Side-chain substitutions in a minibinder against ribonuclease VapC

The target is the bacterial ribonuclease VapC: MIVVDTKILAYLLLPTPRTDEAESLYRRDPHWCAPQLWRSEFRNVLLTCLRKELLDLNAALRIQDRAEQLLAGREFSVRSTRVLPLAATSGCSAYDCEFVAVAEALQVPLFTADKRVLKAFPRIARALNADPEAPPGDATTH

The starting binder has 74 residues: SLARAFREGGIDGVERVIRINEESDSDPEPRRIGRLKNRVLRRLLRAMRRARSPEEAEEIFRAFSEVIAEALND

Predicted complex (target, then binder):
């Protein structure tokens, strides 16, 4: 069981340069978790694609529905009393810290491509290509 | 990856990714996800097939990649 940020989900469900990495992560651990915020963020991703005519409305609706099915039963509320201190002390956004807060509460890794999150939370956050069952590595530069 | 497939095979490289997505894994879940991605890739493929030169196809692919990056707020 792992937490993924919204970009990782988009890498899985859209044709991106990093889709292969997201597919590999899904094969290693298919039990993806996220804060409820992911729905709003993913709708924005799809809306940008729709407005730029990469997909039509029916395709956008199907992709959103599929994402919601994928995360069904593994979506979490977060506490402001955790999100705000995490954001204030790390310099990461409150949005990013919702994902960190879910991972902290579940005691599972957060997978993200965001270098700021990886640097700020080296004990929680892991790079997209890291082994989900391996212990967290030391924070290193680069 | 899609970028490498396009770089190495151009338009045919993108068509190969579409076929792989249709043939991926006997597991129904990866196949359904692959078909959804192909709705996007088929629109890209149609646009690139109207290109009159490799340079024009590359510009279309770059514009597609920039929209994906914008949608992900990268």
């Amino acid at each position: 069981m792992i937490v993924v940020d919204t970009k990782i989900l988009a890498y899985l469900l859209l044709p991106t340069p990093r889709t292969d990495e997201a597919e590999s992560l899904y094969r290693r651990d298919p039990h993806w978790c996220a804060p409820q915020l992911w729905r709003s963020e993913f709708r924005n991703v799809l809306l940008t694609c729709l407005r730029k005519e990469l997909l039509d409305l029916n395709a956008a609706l199907r992709i959103q529905d599929r994402a919601e099915q994928l995360l069904a039963g593994r979506e979490f509320s977060v506490r402001s009393t955790r999100v705000l201190p995490l954001a204030a002390t790390s310099g990461c956004s409150a949005y990013d810290c919702e994902f960190v807060a879910v991972a902290e509460a579940l005691q599972v890794p957060l997978f993200t491509a965001d270098k700021r999150v990886l640097k700020a939370f080296p004990r929680i956050a892991r790079a997209l290509n890291a082994d989900p069952e391996a212990p967290p590595g030391d924070a290193t530069t680069h | 990856s899609l970028a490498r497939a396009f770089r190495e095979g151009g338009i045919d490289g993108v068509e190969r990714v579409i076929r792989i997505n249709e043939e991926s894994d006997s597991d129904p879940e990866p196949r359904r996800i692959g078909r959804l991605k192909n709705r996007v890739l088929r629109r890209l493929l149609r646009a690139m097939r109207r290109a009159r030169s490799p340079e024009e196809a590359e510009e279309i692919f770059r514009a597609f990649s920039e929209v994906i990056a914008e949608a992900l707020n990268d």

The binder lays its third and fourth helices across several helices and loops of VapC. The target offers nonpolar side chains there, including Leu12, Leu13, Pro15, Leu54 and Leu55, among charged ones such as Lys7, Glu23, Arg62 and Arg66. Every structure and outcome described here is a computed prediction, untested by experiment. Each variant is made from the best design so far, the incumbent, and compared with it.

Q: The binder's Ile33, in helix 3, rests against the target's Leu12 and Leu13. Its Leu72, in helix 4, touches target Lys7, Tyr11 and Val45, with a backbone hydrogen bond to that lysine. What do I33L and L72F do together?

A: Predicted binding is far weaker, and the starting design stays. The variant cannot be placed reliably on the target, so there are no new contacts to read, and neither substitution can be singled out.

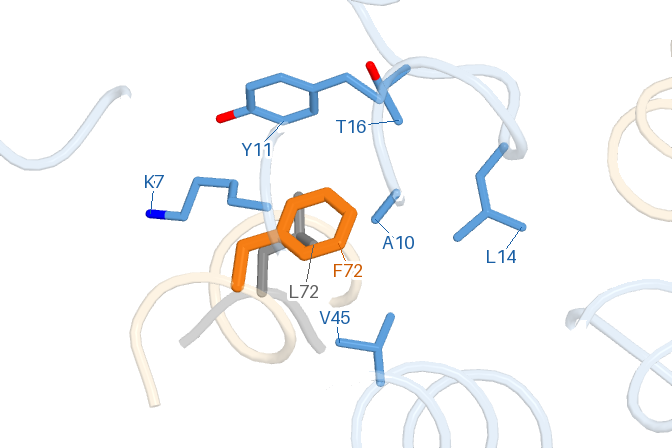
L72F is shown with the old side chain in gray, the new in orange, and target residues including Lys7, Tyr11 and Val45 in blue. The close-ups each come from a single predicted structure, whose polar contacts are dashed; only those that persist from model to model count as bonds in the text.

Q: In helix 4, Ala71 sits against the target's Val45 and Thr48, while Asn73 only grazes target Lys7. How does the pair A71N and N73Q fare?

A: It is expected to hurt badly and is dropped. Again no dependable bound arrangement emerges. A larger, polar side chain may fit poorly where the alanine sits, but this pair does not isolate that effect.

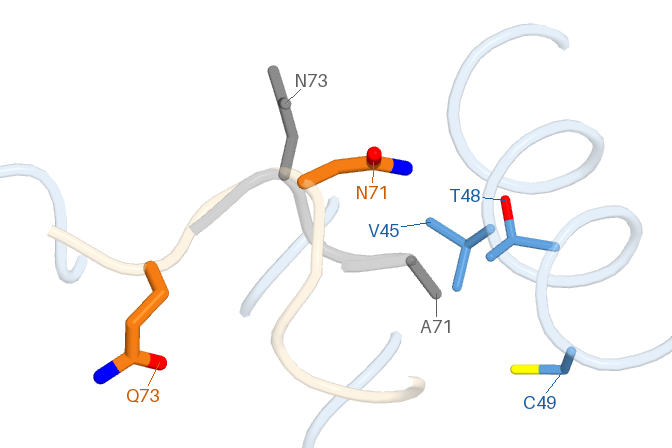
A71N and N73Q are shown near target Val45, Thr48 and Cys49, with the variant laid onto the earlier design's pose.

Q: Lys37, in helix 3, runs along the target's Leu13, Leu14, Pro15 and Thr19 and forms a salt bridge with its Glu23. Does K37R make a difference?

A: Predicted binding is far stronger, and this variant becomes the incumbent. Arginine keeps those contacts and adds a hydrogen bond to the backbone of target Leu12. The binder's Pro30, Ile33 and Leu36 also gain contacts, with target Tyr26, Arg66 and Arg62 respectively. The broad guanidinium group can serve a carboxylate and a backbone carbonyl at once, which probably seats the whole helix better.

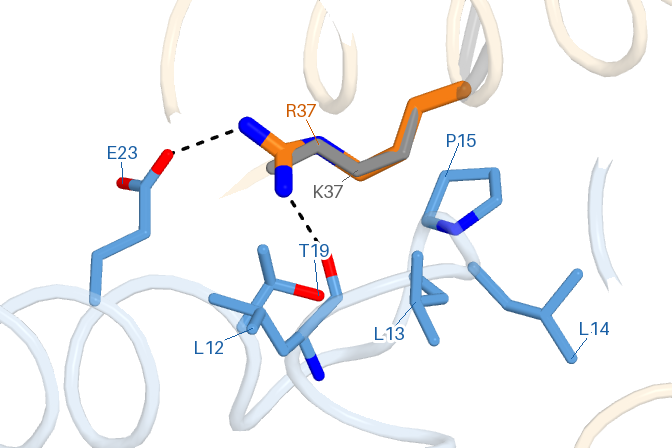
K37R is shown with target residues Leu12 through Pro15, Thr19 and Glu23.

Q: In the incumbent, Ala71 touches the target's Thr48. What happens with A71W?

A: The substitution is expected to hurt greatly and is not kept. Tryptophan reaches target Asn44, Val45 and Thr48 and hydrogen-bonds to the threonine, but the binder's Glu29, Ile33 and Glu70 lose touch with target Leu70, Arg66 and Thr48 respectively. The bulky ring seems to win its own contacts by pushing other parts of the binder away.

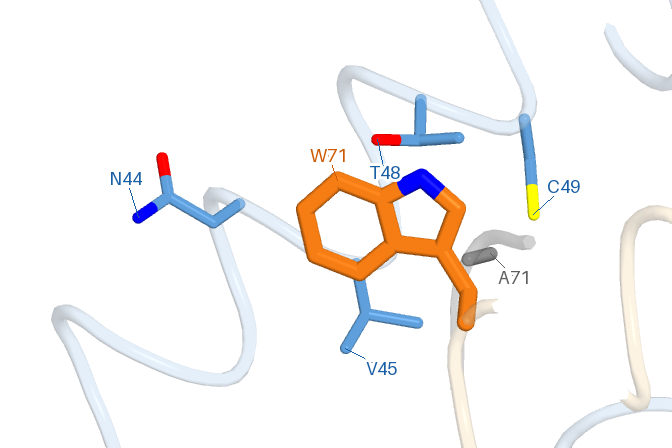
A71W is shown beside target Asn44, Val45, Thr48 and Cys49.

Q: Asp25 lies in a binder loop and has no lasting contact with the target. What should we expect of D25S?

A: Predicted binding is stronger, so Ser25 is carried forward. The serine has no lasting target contact either, and the interface does not explain the gain. An effect on loop shape or overall charge is possible.

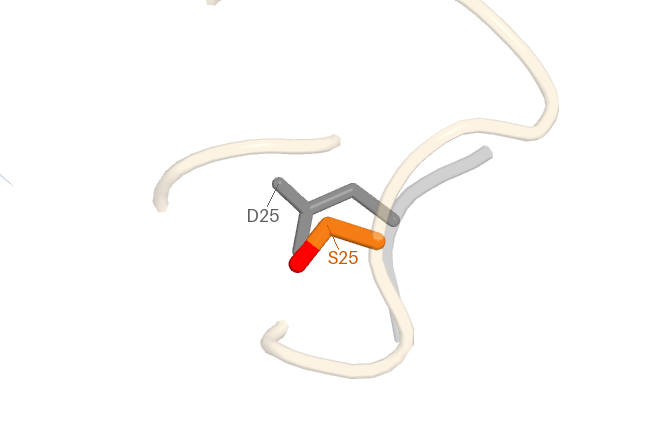
D25S is shown with no target residue close enough to be drawn.

Q: The binder's Pro30, in helix 3, leans on target Tyr26, and its terminal Asp74 just brushes target Thr48. What comes of P30L with D74Q?

A: The pair is expected to help, and both substitutions join the incumbent. Leu30 touches target Arg27 as well as Tyr26, and Gln74 settles against target Asn44. Binder Glu29 also gains contact with Tyr26, and binder Phe64 with target Pro15. Fuller packing at both ends of the site is a plausible reason, though the credit cannot be divided.

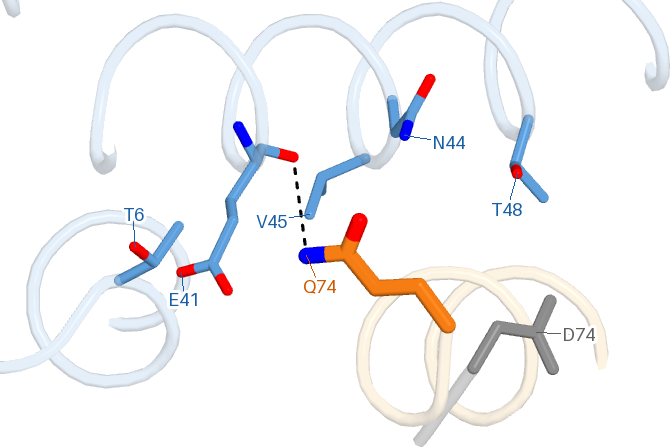
D74Q is shown with target residues including Asn44, Val45 and Thr48.

Q: Arg32, in helix 3, lies against the target's Arg66, putting two positive charges close together. How does R32K compare?

A: Predicted binding is about the same, and Arg32 stays. Lysine touches the same arginine with the same charge, so any repulsion presumably persists. Binder Glu29 loses its contact with target Tyr26, and binder Asn73 its hydrogen bond to target Lys7, at no evident cost.

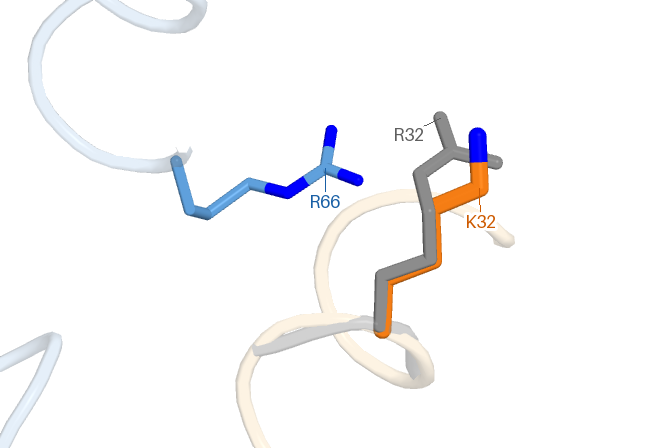
R32K is shown next to target Arg66.

Q: Further along helix 3, Arg39 hydrogen-bonds to the target's Asn58 and touches its Ala59 and its like-charged Arg62. What does the charge reversal R39E do?

A: It leaves predicted binding essentially unchanged, and the incumbent stands. Glutamate forms a salt bridge with Arg62 but gives up Asn58 and Ala59, while binder Leu72 picks up target Thr16. The new attraction may simply offset the lost hydrogen bond and packing.

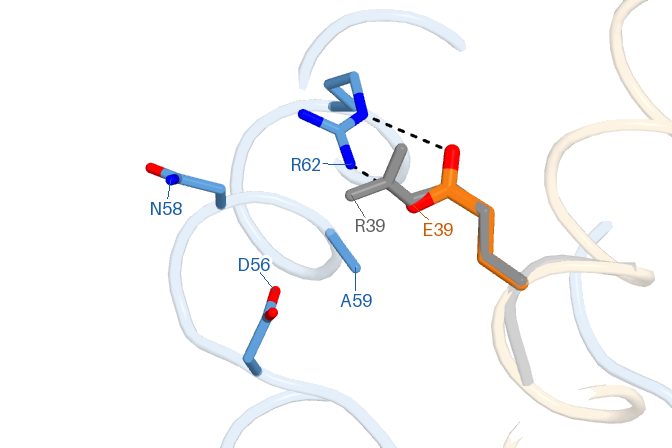
R39E is shown with target Asp56, Asn58, Ala59 and Arg62.

Q: The binder's Ile33 now touches the target's Leu12, Leu13 and Arg66. What follows when I33F puts an aromatic ring there?

A: No real change in binding is predicted, so isoleucine remains. Phenylalanine keeps those neighbours and extends to target Tyr26 and Leu70. Binder Val40 gains target Leu54, while binder Arg39 loses its bond to target Asn58. There appears to be room for a ring, but no net reward for filling it.

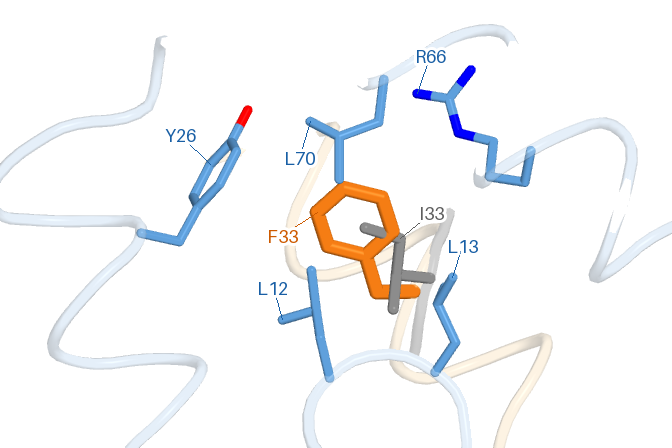
I33F is shown among target Leu12, Leu13, Tyr26, Arg66 and Leu70.

Q: Ile18 and Asn21 belong to the binder's second helix, and neither stays in contact with the target. What is the effect of I18L with N21S?

A: Predicted binding is weaker, and the pair is set aside. The new residues also stay off the target, yet binder Arg39 loses its hold on target Asn58 and Ala59. The binder's own helices may pack differently, but the contacts give no clear cause.

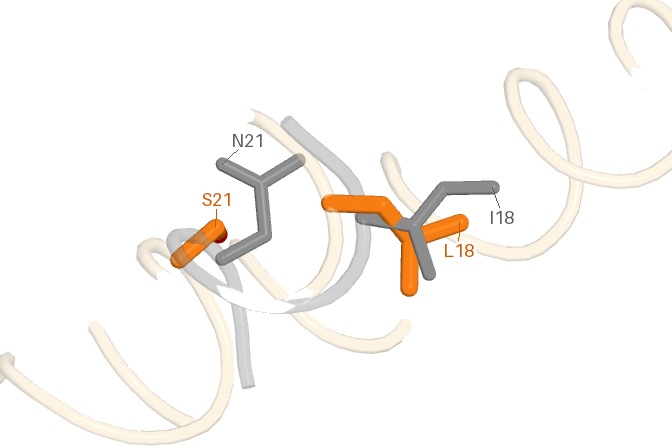
I18L and N21S are shown with no target residue near enough to appear.

Q: Arg43, in helix 3, hydrogen-bonds to the backbone of target Glu53 and lies over target Leu54 and Leu55. How does R43W do on this loop?

A: It is expected to hurt, so Arg43 is retained. Tryptophan keeps the backbone bond and touches Glu53 and Leu54 but no longer Leu55. A new salt bridge from binder Glu70 to target Lys52 does not make up the difference. A flexible arginine may follow the loop better than a rigid ring can.

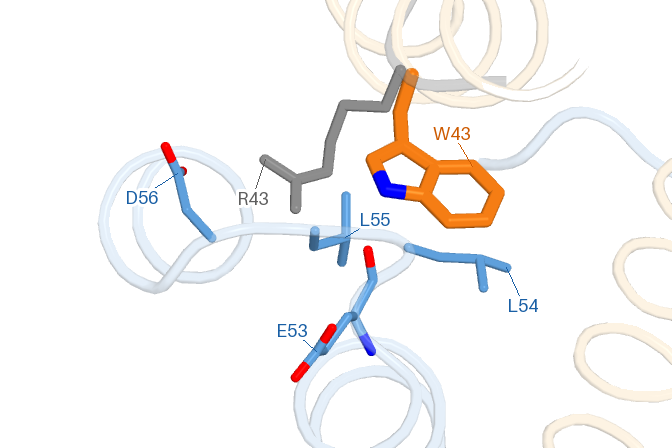
R43W is shown against target residues Glu53 through Asp56.

Q: Asp27, in a binder loop, makes only glancing contact with target Tyr26. Does reversing its charge with D27K matter?

A: Predicted binding holds level, and the substitution is not adopted. Lysine does lie against Tyr26, but a contact made by a flexible side chain at the rim is probably worth little.

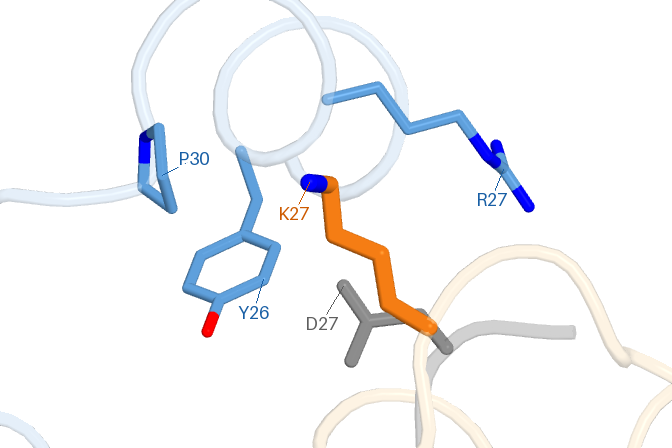
D27K is shown near the target's Tyr26, Arg27 and Pro30.

Q: Glu29, in helix 3, forms a salt bridge with the target's Arg66 and touches its Tyr26 and Leu70. What about E29K?

A: It is expected neither to help nor to hurt appreciably, and Glu29 stays. Lysine loses the salt bridge and only skims Tyr26. Binder Phe64 also leaves target Pro15, and binder Asn73 loses its bond to target Lys7. The bridge seems to contribute little, perhaps because water competes for charges at the edge of an interface.

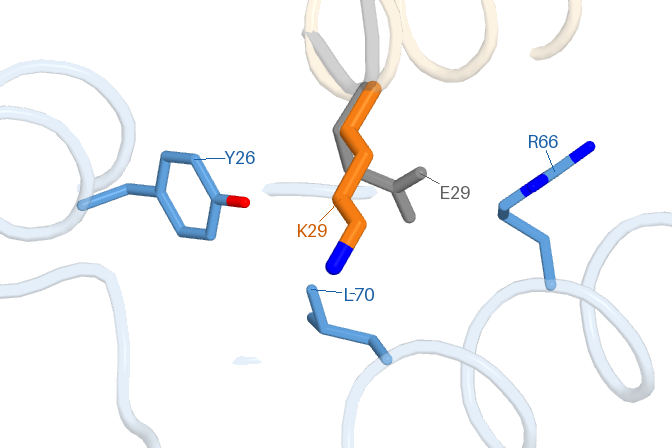
E29K is shown with target Tyr26, Arg66 and Leu70.

Q: The binder's Arg39 meets target Asn58, Ala59 and Arg62, while Leu41, in the same helix, rests on target Pro15. How do R39K and L41M fare together?

A: Predicted binding is weaker, and neither is kept. Methionine still touches Pro15, and binder Glu70 gains a salt bridge to target Lys52. Lysine loses Asn58 and Ala59 while staying beside the positive Arg62. It may pay the same price as glutamate did without the compensating attraction, although the methionine could also be responsible.

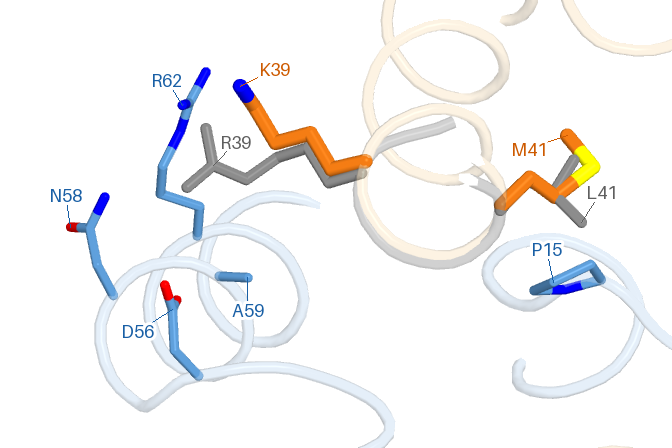
R39K and L41M are shown with target residues including Pro15, Asn58, Ala59 and Arg62.

Q: In the incumbent, Leu72 sits on target Tyr11, and its backbone hydrogen-bonds to target Lys7. What does L72H bring?

A: Predicted binding becomes far weaker, so leucine stays. Histidine still touches Tyr11, and binder Val40 gains target Leu54, but binder Phe64 and Glu70 come away from target Pro15 and Thr48 respectively. The flat, polar imidazole is likely a poor replacement for an aliphatic side chain on this patch.

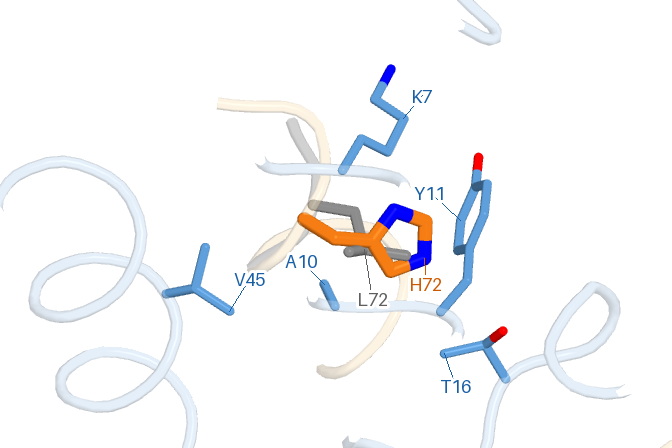
L72H is shown with target Lys7, Ala10, Tyr11, Thr16 and Val45.

Q: Leu2, in the binder's first helix, scarcely reaches target Pro15. Binder Arg37 bonds to the target's Leu12 backbone, pairs with its Glu23 and lies along its Leu13, Leu14, Pro15 and Thr19. What results from L2I with R37Y?

A: The pair is expected to hurt severely and is discarded. Ile2 is as marginal as Leu2. Tyrosine keeps the packing but lacks the backbone bond, and offers Glu23 a hydrogen bond in place of a salt bridge. Binder Arg39 also loses target Asn58 and Ala59. Losing the polar contacts of Arg37 is the likelier cause, though L2I is not tested separately.

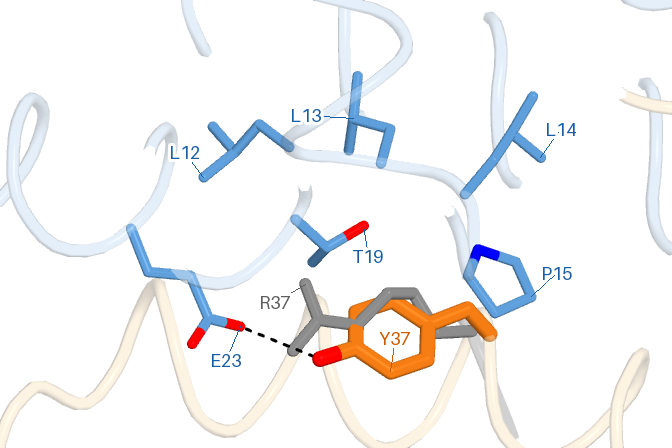
R37Y is shown with target residues Leu12 through Pro15, Thr19 and Glu23.

Q: Binder Ile33 contacts target Leu12, Leu13 and Arg66, and Val67, in helix 4, contacts target Lys52 and Leu54. Where do I33L and V67W lead?

A: They lead to weaker predicted binding, and the incumbent is unchanged. Both new side chains keep the old neighbours, and binder Leu30 gains target Glu23. Along helix 4, however, Phe64, Glu70 and Ala71 lose target Pro15, Thr48 and Val45 respectively. That pattern suggests the tryptophan displaces the helix, without ruling out a cost from I33L.

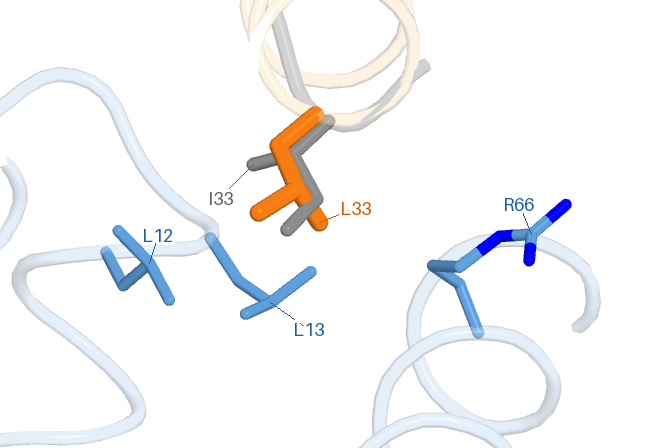
I33L is shown beside target Leu12, Leu13 and Arg66.

Q: The binder's Leu2 has only fleeting contact with target Pro15. What happens with L2P?

A: Predicted binding is much as before, and Leu2 stays. Proline touches target Asp20, and binder Phe6 gains target Pro15, Thr16 and Pro17, while binder Arg39 loses target Asn58 and Ala59. Proline is often tolerated at the start of a helix, and the gains and losses may cancel.

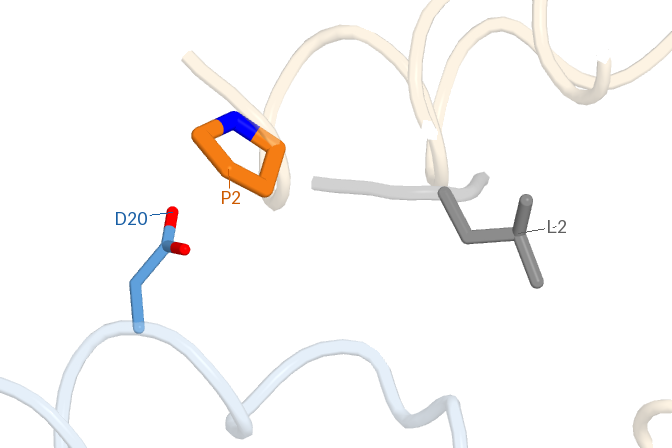
L2P is shown near target Asp20, with the old binder laid onto the new pose.

The best design overall carries D25S, P30L, K37R and D74Q, and its predicted binding is far stronger than that of the start, with a confidently modelled interface. Its sequence is: SLARAFREGGIDGVERVIRINEESSSDPELRRIGRLRNRVLRRLLRAMRRARSPEEAEEIFRAFSEVIAEALNQ

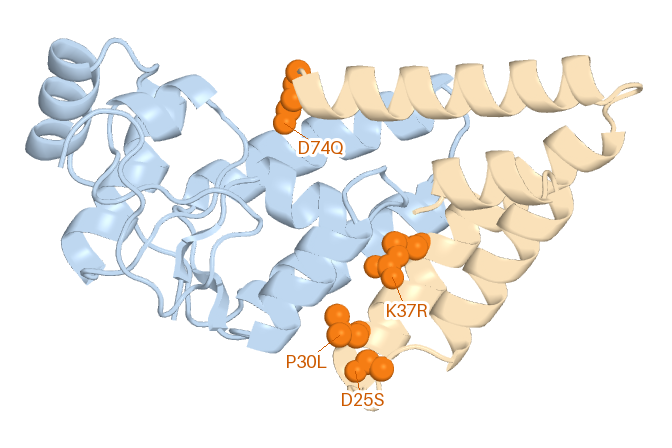
The whole final complex is shown with the target in pale blue, the binder in pale orange, and the side chains that differ from the start as orange spheres.

The predictions favor a binder that covers the target's leucines and Pro15 with nonpolar side chains from two helices, here Ile33, Val40, Leu41, Phe64, Val67 and Ile68, though most of these are not varied individually. The clearest preference is for arginine at binder position 37, where it engages both the Glu23 side chain and the Leu12 backbone of the target. The predictions also favor a small residue at binder position 71, leucine at 72 and arginine at 43, along with serine at 25 and the pairing of Leu30 with Gln74.

Binder positions 27, 29 and 39 each tolerate a charge reversal, and 33 accepts phenylalanine. The substitutions to avoid are tryptophan at 43 or 71 and histidine at 72, and, on the less certain evidence of paired changes, tyrosine at 37, tryptophan at 67, asparagine at 71 and phenylalanine at 72. Along helix 4 especially, the predictions favor side chains that fit the available space and leave their neighbours in contact with the target.